Biochemist: One glutamate on a target helix is met by both antibody chains at once, through a lysine from one and a tyrosine from the other. The target is a DUF1272 domain-containing protein from Flavobacteriaceae, possibly a single domain of it, and the binder is an antibody Fv.

Target sequence: MAYGNHNKKISIMLEIRTVCEHCGKSLPNNSKEAMICSFECTYCKTCAQELFENVCPSCGGNFQPRPIRPKEMLVKYPPSIKKILSRKEQKQINTMKLKYVKLKPEER

Starting Fv: VH: QVQLKQSGPGLVQPSQSLSITCTVSGFSHSDFIIHWVRQSPGKGLEWLGVILPEDRTYYNTPFTSRLSINKDNSKSQVFFKMNSLQSNDTAIYYCARKNLPNYIVRIYWGQGTLVTVSA VL: DILLTQSPVILSVSPGERVSFSCRASQSVEQVLHWYQQRTNGSPRLLIKYADALADGIPSRFSGSGSGTDFTLSINSVESEDIADYYCQQTWDNIWTFGAGTKLELK

This is the structural model for those sequences.
Amino acid sequence: MAYGNHNKKISIMLEIRTVCEHCGKSLPNNSKEAMICSFECTYCKTCAQELFENVCPSCGGNFQPRPIRPKEMLVKYPPSIKKILSRKEQKQINTMKLKYVKLKPEER
Amino acid sequence: QVQLKQSGPGLVQPSQSLSITCTVSGFSHSDFIIHWVRQSPGKGLEWLGVILPEDRTYYNTPFTSRLSINKDNSKSQVFFKMNSLQSNDTAIYYCARKNLPNYIVRIYWGQGTLVTVSA
Amino acid sequence: DILLTQSPVILSVSPGERVSFSCRASQSVEQVLHWYQQRTNGSPRLLIKYADALADGIPSRFSGSGSGTDFTLSINSVESEDIADYYCQQTWDNIWTFGAGTKLELK
Repeated sequence: MAYGNHNKKISIMLEIRTVCEHCGKSLPNNSKEAMICSFECTYCKTCAQELFENVCPSCGGNFQPRPIRPKEMLVKYPPSIKKILSRKEQKQINTMKLKYVKLKPEER
Repeated sequence: QVQLKQSGPGLVQPSQSLSITCTVSGFSHSDFIIHWVRQSPGKGLEWLGVILPEDRTYYNTPFTSRLSINKDNSKSQVFFKMNSLQSNDTAIYYCARKNLPNYIVRIYWGQGTLVTVSA
Repeated sequence: DILLTQSPVILSVSPGERVSFSCRASQSVEQVLHWYQQRTNGSPRLLIKYADALADGIPSRFSGSGSGTDFTLSINSVESEDIADYYCQQTWDNIWTFGAGTKLELK
């Protein structure tokens, strides 16, 4: 994974994305409203719970609250500067929901 | 367990305002989401609007000019206010919370508040 | 706007009979349609979510079917406790739209 240390795209830790990928709401490291899927897609609680109903529109997995990185650790390991905004179409959201919403996360 | 308790019944004069408090109990420190629905003999169940995290609100179109929903997360309370009531606003008003613990969609409803607008 | 039309307005049945409730949407909602029960003096109770999935704690005598614009709720053997009003609800566009309801009563 971190082999060679010359790979510009090495990701060896949880990436703290600071905006909701759907609506653009600010989600700083200490936000209690940030939700992540297993592929670290990051959304605000409204999008994850109300709109997506715990079905990630990209992967279909469930969401969990994002862990908060301690302030001391942010000096060495800051939040991502990437701005990922990919507003999902309602059809895409509903297609993924209909595929998985009836199943428990562990049975998807 | 999640419970929604609404303020008591209301008798409202025409053109006056309605105020209802919905108190949410349970083990939650999160910003929460409350929907409002009313039920009348003439129109059945009508969705009125929703209050979302950081006090964002969406109101059903017929109510946008006279509906105001606010909340106090520290008290776990949502405040519903509707202005300029007329006799056809007589209804039972409900608050409702949609919870998604894990995978299960559950909807918790308040007991309802009967609001009578005197004719 | 999405409109939901429920029929009939009233269903009269004897205990033990099978009964079906109809809901028609003015445009496709796929399977993003839900069913509620409301007993006299009670709050609405979710029965069926996403057209055909039983909500938690709902007896297996309830079932749902349909997709697109035409939906059915069924009770395969009506019990006295099932006397209530029944509503369909769509949330395809994140707006809660309800049908006008069907009343189930005993003969």

Structural biologist: That glutamate is target E53, numbering sequentially along each chain. Every structure and outcome here is a computational prediction, with no experimental measurement behind it. At the start, the heavy chain covers target K25, T46 and E50, while the light chain lies along the stretch from Q90 to K102.

Biochemist: The first round combines heavy-chain R56S and light-chain Y50N. How does it compare with the start?

Structural biologist: It is a large predicted loss. Heavy-chain R56, in CDR-H2, hydrogen-bonds to target T46, though it sits near the like-charged K25. Light-chain Y50, in CDR-L2, hydrogen-bonds to target E53, rests against L98 and V101, and has a backbone hydrogen bond with K102. The variant cannot be placed reliably, so its contacts are unknown and neither change can be singled out.

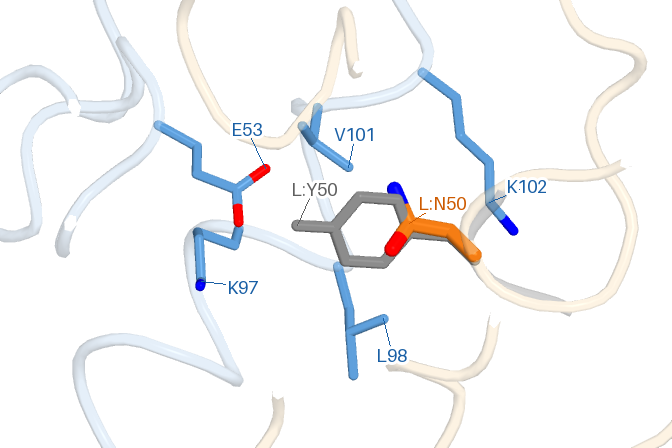
Light-chain Y50N, laid onto the earlier pose near target E53, L98 and K102, with the old side chain gray, the new one orange and target residues blue. Each close-up shows one of several predicted models, with close polar atoms joined by dashes; the description keeps to bonds found in a majority of the models.

Biochemist: What about light-chain Y50S alone?

Structural biologist: It ranks far lower, again without a trustworthy pose. Serine keeps a hydroxyl but lacks the ring that presumably holds it within reach of target E53 while covering L98 and V101. The start remains the incumbent.

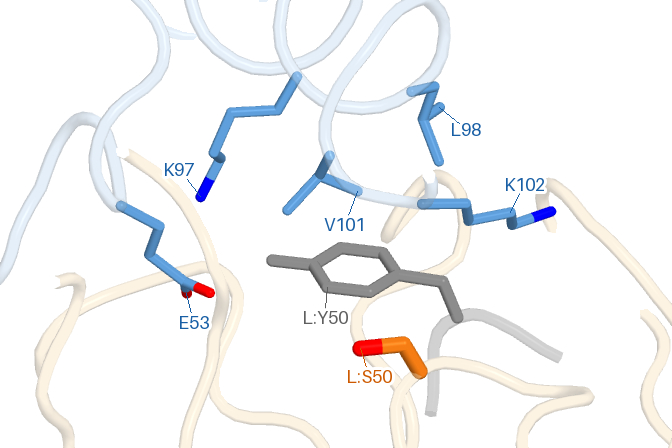
Light-chain Y50S, laid onto the earlier pose beside target E53, L98, V101 and K102.

Biochemist: What does heavy-chain E54M do?

Structural biologist: It brings a large predicted gain and becomes the incumbent. The CDR-H2 glutamate forms a salt bridge with target K25. Methionine gives that up, but still lies against the lysine and also reaches C23. A flexible, nonpolar side chain may suit the cysteine and the lysine's hydrocarbon stem better than a charge does.

The pose also shifts. Heavy-chain S30 gains hydrogen bonds to target K25 and E33, and heavy-chain D31 escapes the like charge of E33, while heavy-chain I33 and H35 lose contact with target E50. The benefit may come from this resettling as much as from the methionine's own contacts.

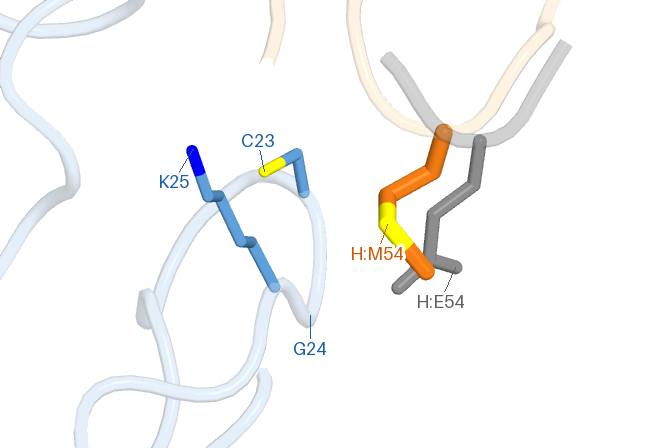
Heavy-chain E54M beside target C23, G24 and K25, with the old binder laid onto the new pose.

Biochemist: And heavy-chain I33N together with light-chain T91L?

Structural biologist: The pair is predicted to impair binding severely. In the incumbent, heavy-chain I33 of CDR-H1 nestles against target T46 and L51; asparagine trades those for contact and a hydrogen bond with E50. Light-chain T91 of CDR-L3 has a backbone hydrogen bond with target N94, whereas leucine makes no lasting contact. The pose moves, and heavy-chain S30 loses its bonds to target K25 and E33. New contacts from CDR-H3 apparently fail to compensate, but the cost cannot be divided between the changes.

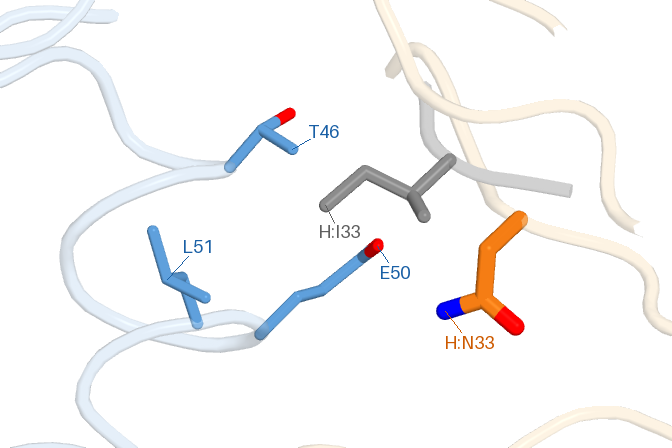
Heavy-chain I33N with target T46, E50 and L51.

Biochemist: How does light-chain Y50V fare?

Structural biologist: It ranks lower. In the incumbent's pose, the tyrosine hydrogen-bonds to target E53 and K97 and lies against both, as well as L98 and V101. Valine keeps only the backbone bond and side-chain contact with K102. A small nonpolar group seems unable to span this mixed surface.

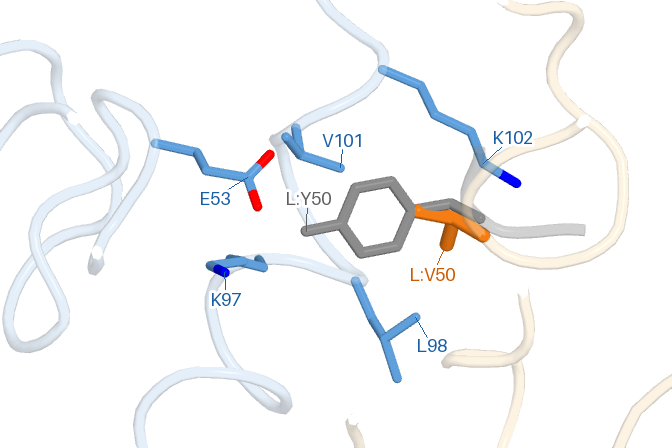
Light-chain Y50V with target E53, K97, L98, V101 and K102.

Biochemist: Next is heavy-chain Y103G.

Structural biologist: The ranking is essentially unchanged, so the incumbent stays. This CDR-H3 tyrosine leans on target N54, and glycine holds no persistent contact. That loop contact appears to contribute little.

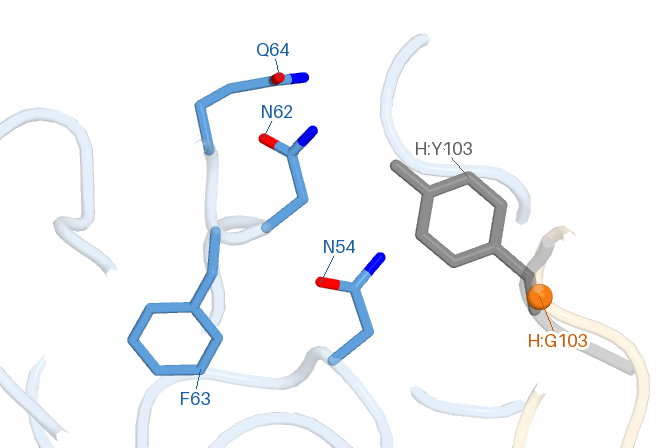
Heavy-chain Y103G near target N54, N62, F63 and Q64.

Biochemist: And light-chain D93T?

Structural biologist: It is computed to be neutral and is not kept. The CDR-L3 aspartate only grazes target Q90 and K91, and threonine grazes those and N94. The acid has no salt bridge to the lysine, which may be why removing its charge costs nothing evident.

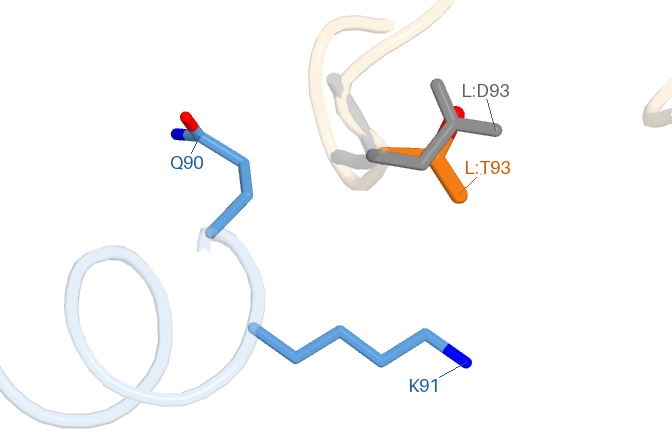
Light-chain D93T beside target Q90 and K91.

Biochemist: What happens with heavy-chain F32I?

Structural biologist: That is expected to reduce affinity. The CDR-H1 phenylalanine only brushes target T46 and E50, and isoleucine has no consistent contact. The notable losses are in the other chain: light-chain T91 loses its backbone bond to target N94, and light-chain W92 comes away from K91 and N94. I infer that the ring supports the shape of the binding surface, though how the effect travels is unclear.

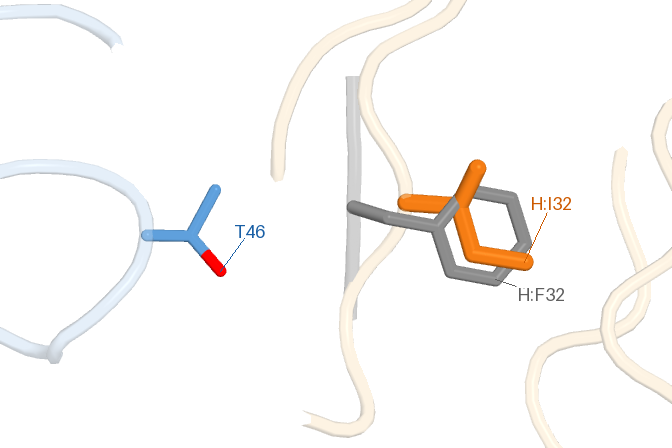
Heavy-chain F32I near target T46.

Biochemist: What about heavy-chain P53G with light-chain Y50M?

Structural biologist: Together they are computed to be strongly unfavorable. The CDR-H2 proline sits against target C23 and T46, while glycine hardly reaches C23 and may loosen the loop. The light-chain methionine retains contact with target K97, L98 and V101 and the backbone bond to K102, but lacks the tyrosine's hydrogen bonds to E53 and K97. Heavy-chain M54 does pick up target G24. The loss fits the earlier tyrosine replacements, although either change could be responsible.

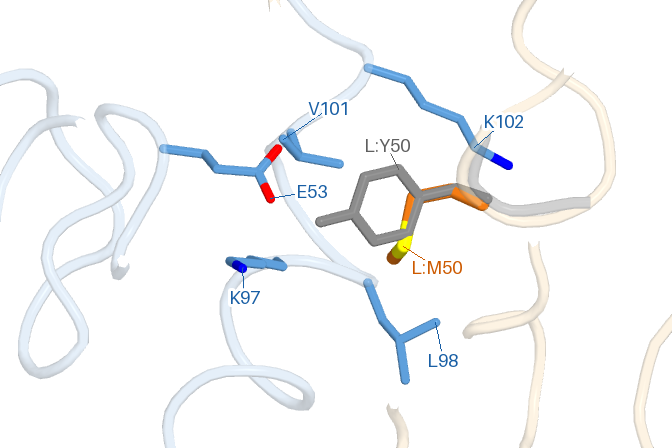
Light-chain Y50M with target E53, K97, L98, V101 and K102.

Biochemist: Now light-chain D93T is paired with light-chain W96V.

Structural biologist: This is predicted to improve binding, and both changes join heavy-chain E54M in the new incumbent. The threonine again just skims target Q90, K91 and N94, and neither tryptophan nor valine at light-chain position 96 engages the target steadily. Elsewhere, light-chain N94 gains contact with target Q90, and light-chain Y50 loses contact with L98. Since D93T alone is neutral, the gain points to W96V or to the combination. Less bulk might let CDR-L3 settle differently, but the contacts don't establish a reason.

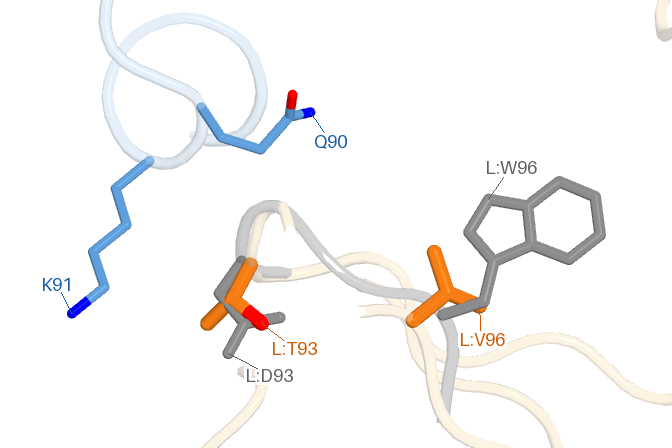
Light-chain D93T and W96V, with target Q90 and K91.

Biochemist: How do heavy-chain P101I and Y103G compare with that?

Structural biologist: They rank about level with it. The proline is only marginally in touch with target Q49, while the tyrosine now hydrogen-bonds to N54 and rests on N54 and P105. Neither replacement holds a contact, though heavy-chain L100 gains one with target Q49. This part of CDR-H3 seems tolerant.

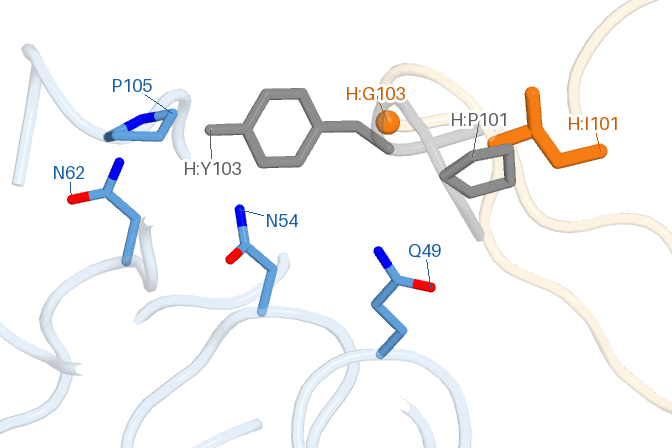
Heavy-chain P101I and Y103G near target Q49, N54, N62 and P105.

Biochemist: And heavy-chain N99T with Y103G?

Structural biologist: Again there is no clear predicted difference. The CDR-H3 asparagine brushes target Q49 and E50, and threonine brushes only E50. The tyrosine's contacts with N54 and P105 vanish, as does that of heavy-chain I33 with target L51. Even with its hydrogen bond, the tyrosine looks dispensable.

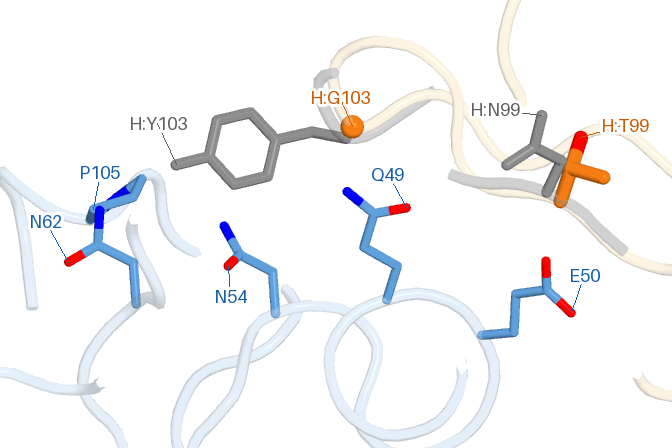
Heavy-chain N99T and Y103G near target Q49, E50, N54, N62 and P105.

Biochemist: What about heavy-chain L52Y with N99T?

Structural biologist: The pair is computed to be neutral. In CDR-H2, the larger tyrosine turns leucine's glancing contact with target L51 into a firm one, while the threonine stays at the fringe of E50. Heavy-chain Y103 also gains a hydrogen bond to target N62. These added contacts bring no evident advantage.

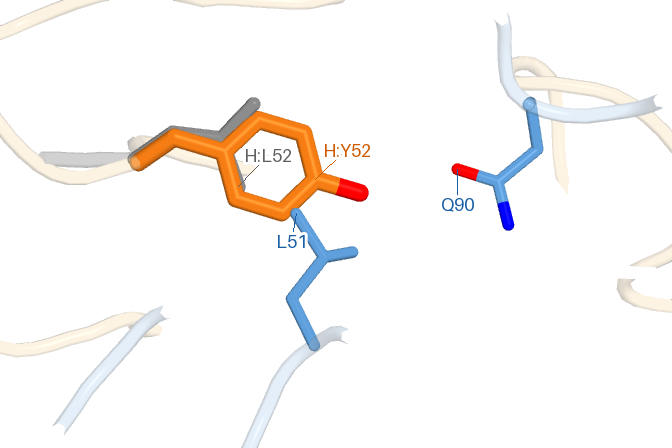
Heavy-chain L52Y beside target L51 and Q90.

Biochemist: And heavy-chain N99T by itself?

Structural biologist: Predicted binding holds steady. One small polar side chain replaces another, giving up a faint touch on target Q49 and keeping one on E50, so probably little is at stake.

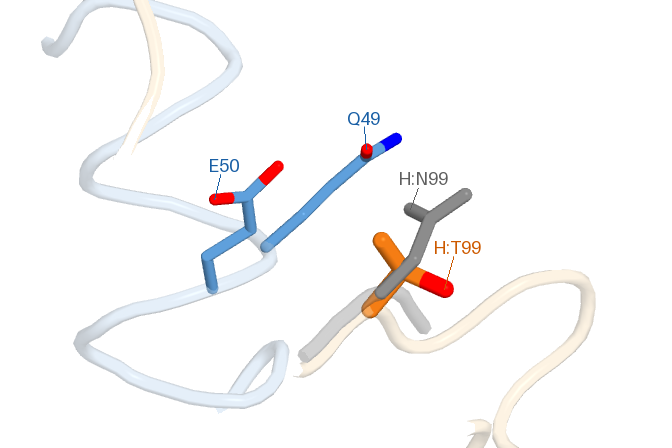
Heavy-chain N99T near target Q49 and E50.

Biochemist: Then heavy-chain L52Y by itself?

Structural biologist: It also ranks alongside the incumbent. Here the tyrosine merely skims target L51 and Q90, without the closer fit seen in the pair. There seems to be room for a ring, but little reward for it.

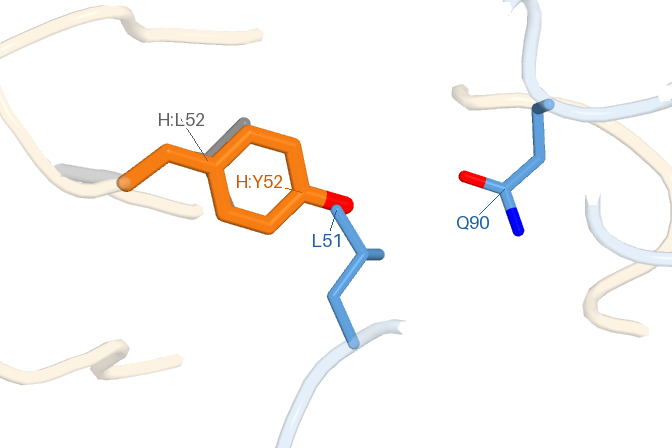
Heavy-chain L52Y with target L51 and Q90.

Biochemist: What comes of heavy-chain R97Y and L100I?

Structural biologist: Affinity is expected to stay much the same. In CDR-H3, the arginine's salt bridge with target E50 gives way to a tyrosine that hydrogen-bonds to it and lies against it. Isoleucine covers target E53 as leucine does. Heavy-chain Y103 gains a bond to target N62, while heavy-chain H29 loses its bond to Q49 and heavy-chain I33 leaves L51. Target E50 may accept a neutral donor, though offsetting effects are possible.

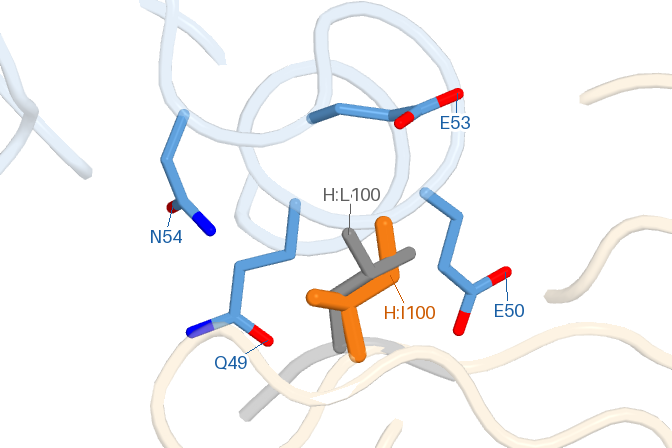
Heavy-chain L100I, with target Q49, E50, E53 and N54.

Biochemist: Which design is best overall?

Structural biologist: The incumbent carrying heavy-chain E54M and light-chain D93T and W96V. It ranks far higher than the start, and its interface is predicted with confidence.

Its sequence: VH: QVQLKQSGPGLVQPSQSLSITCTVSGFSHSDFIIHWVRQSPGKGLEWLGVILPMDRTYYNTPFTSRLSINKDNSKSQVFFKMNSLQSNDTAIYYCARKNLPNYIVRIYWGQGTLVTVSA VL: DILLTQSPVILSVSPGERVSFSCRASQSVEQVLHWYQQRTNGSPRLLIKYADALADGIPSRFSGSGSGTDFTLSINSVESEDIADYYCQQTWTNIVTFGAGTKLELK

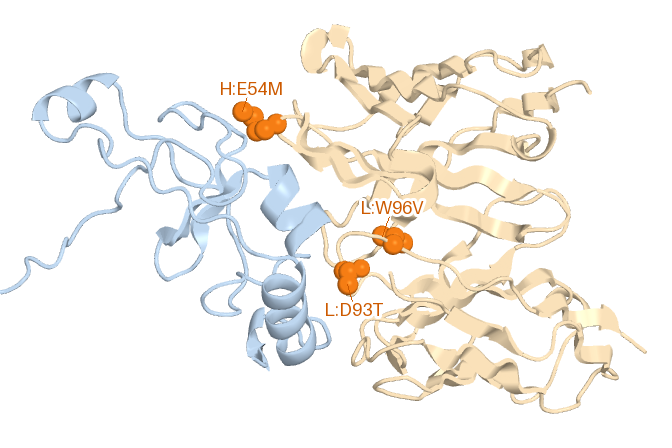
The whole final complex, with the target pale blue, the binder pale orange and the side chains that differ from the start as orange spheres.

Biochemist: So what does this target want from a binder?

Structural biologist: The predictions favor tyrosine at light-chain position 50, with a ring to cover target K97 and V101 and a hydroxyl for E53 and K97. At heavy-chain position 54, they favor nonpolar methionine over glutamate against the target's C23 to K25 loop. They support keeping heavy-chain F32 and, less certainly because they change only in pairs, heavy-chain I33 and P53 near target T46 and light-chain T91 at target N94. The smaller light-chain V96 is favored in the company of T93.

The modelled interface also uses a donor for target E50 at heavy-chain position 97, where arginine or tyrosine appears to serve. Heavy-chain S30 bonds to target K25 and E33, heavy-chain K98 and light-chain D52 pair with target E53 and K102 respectively, and light-chain W92 lies on target K91 and N94, though no round changes these binder residues.

Heavy-chain positions 52, 99, 101 and 103 look tolerant of the replacements tried. What the predictions disfavor is shrinking light-chain Y50 or removing the ring of heavy-chain F32, and they give no reason to protect a salt bridge to target K25 at the expense of a closer fit around C23.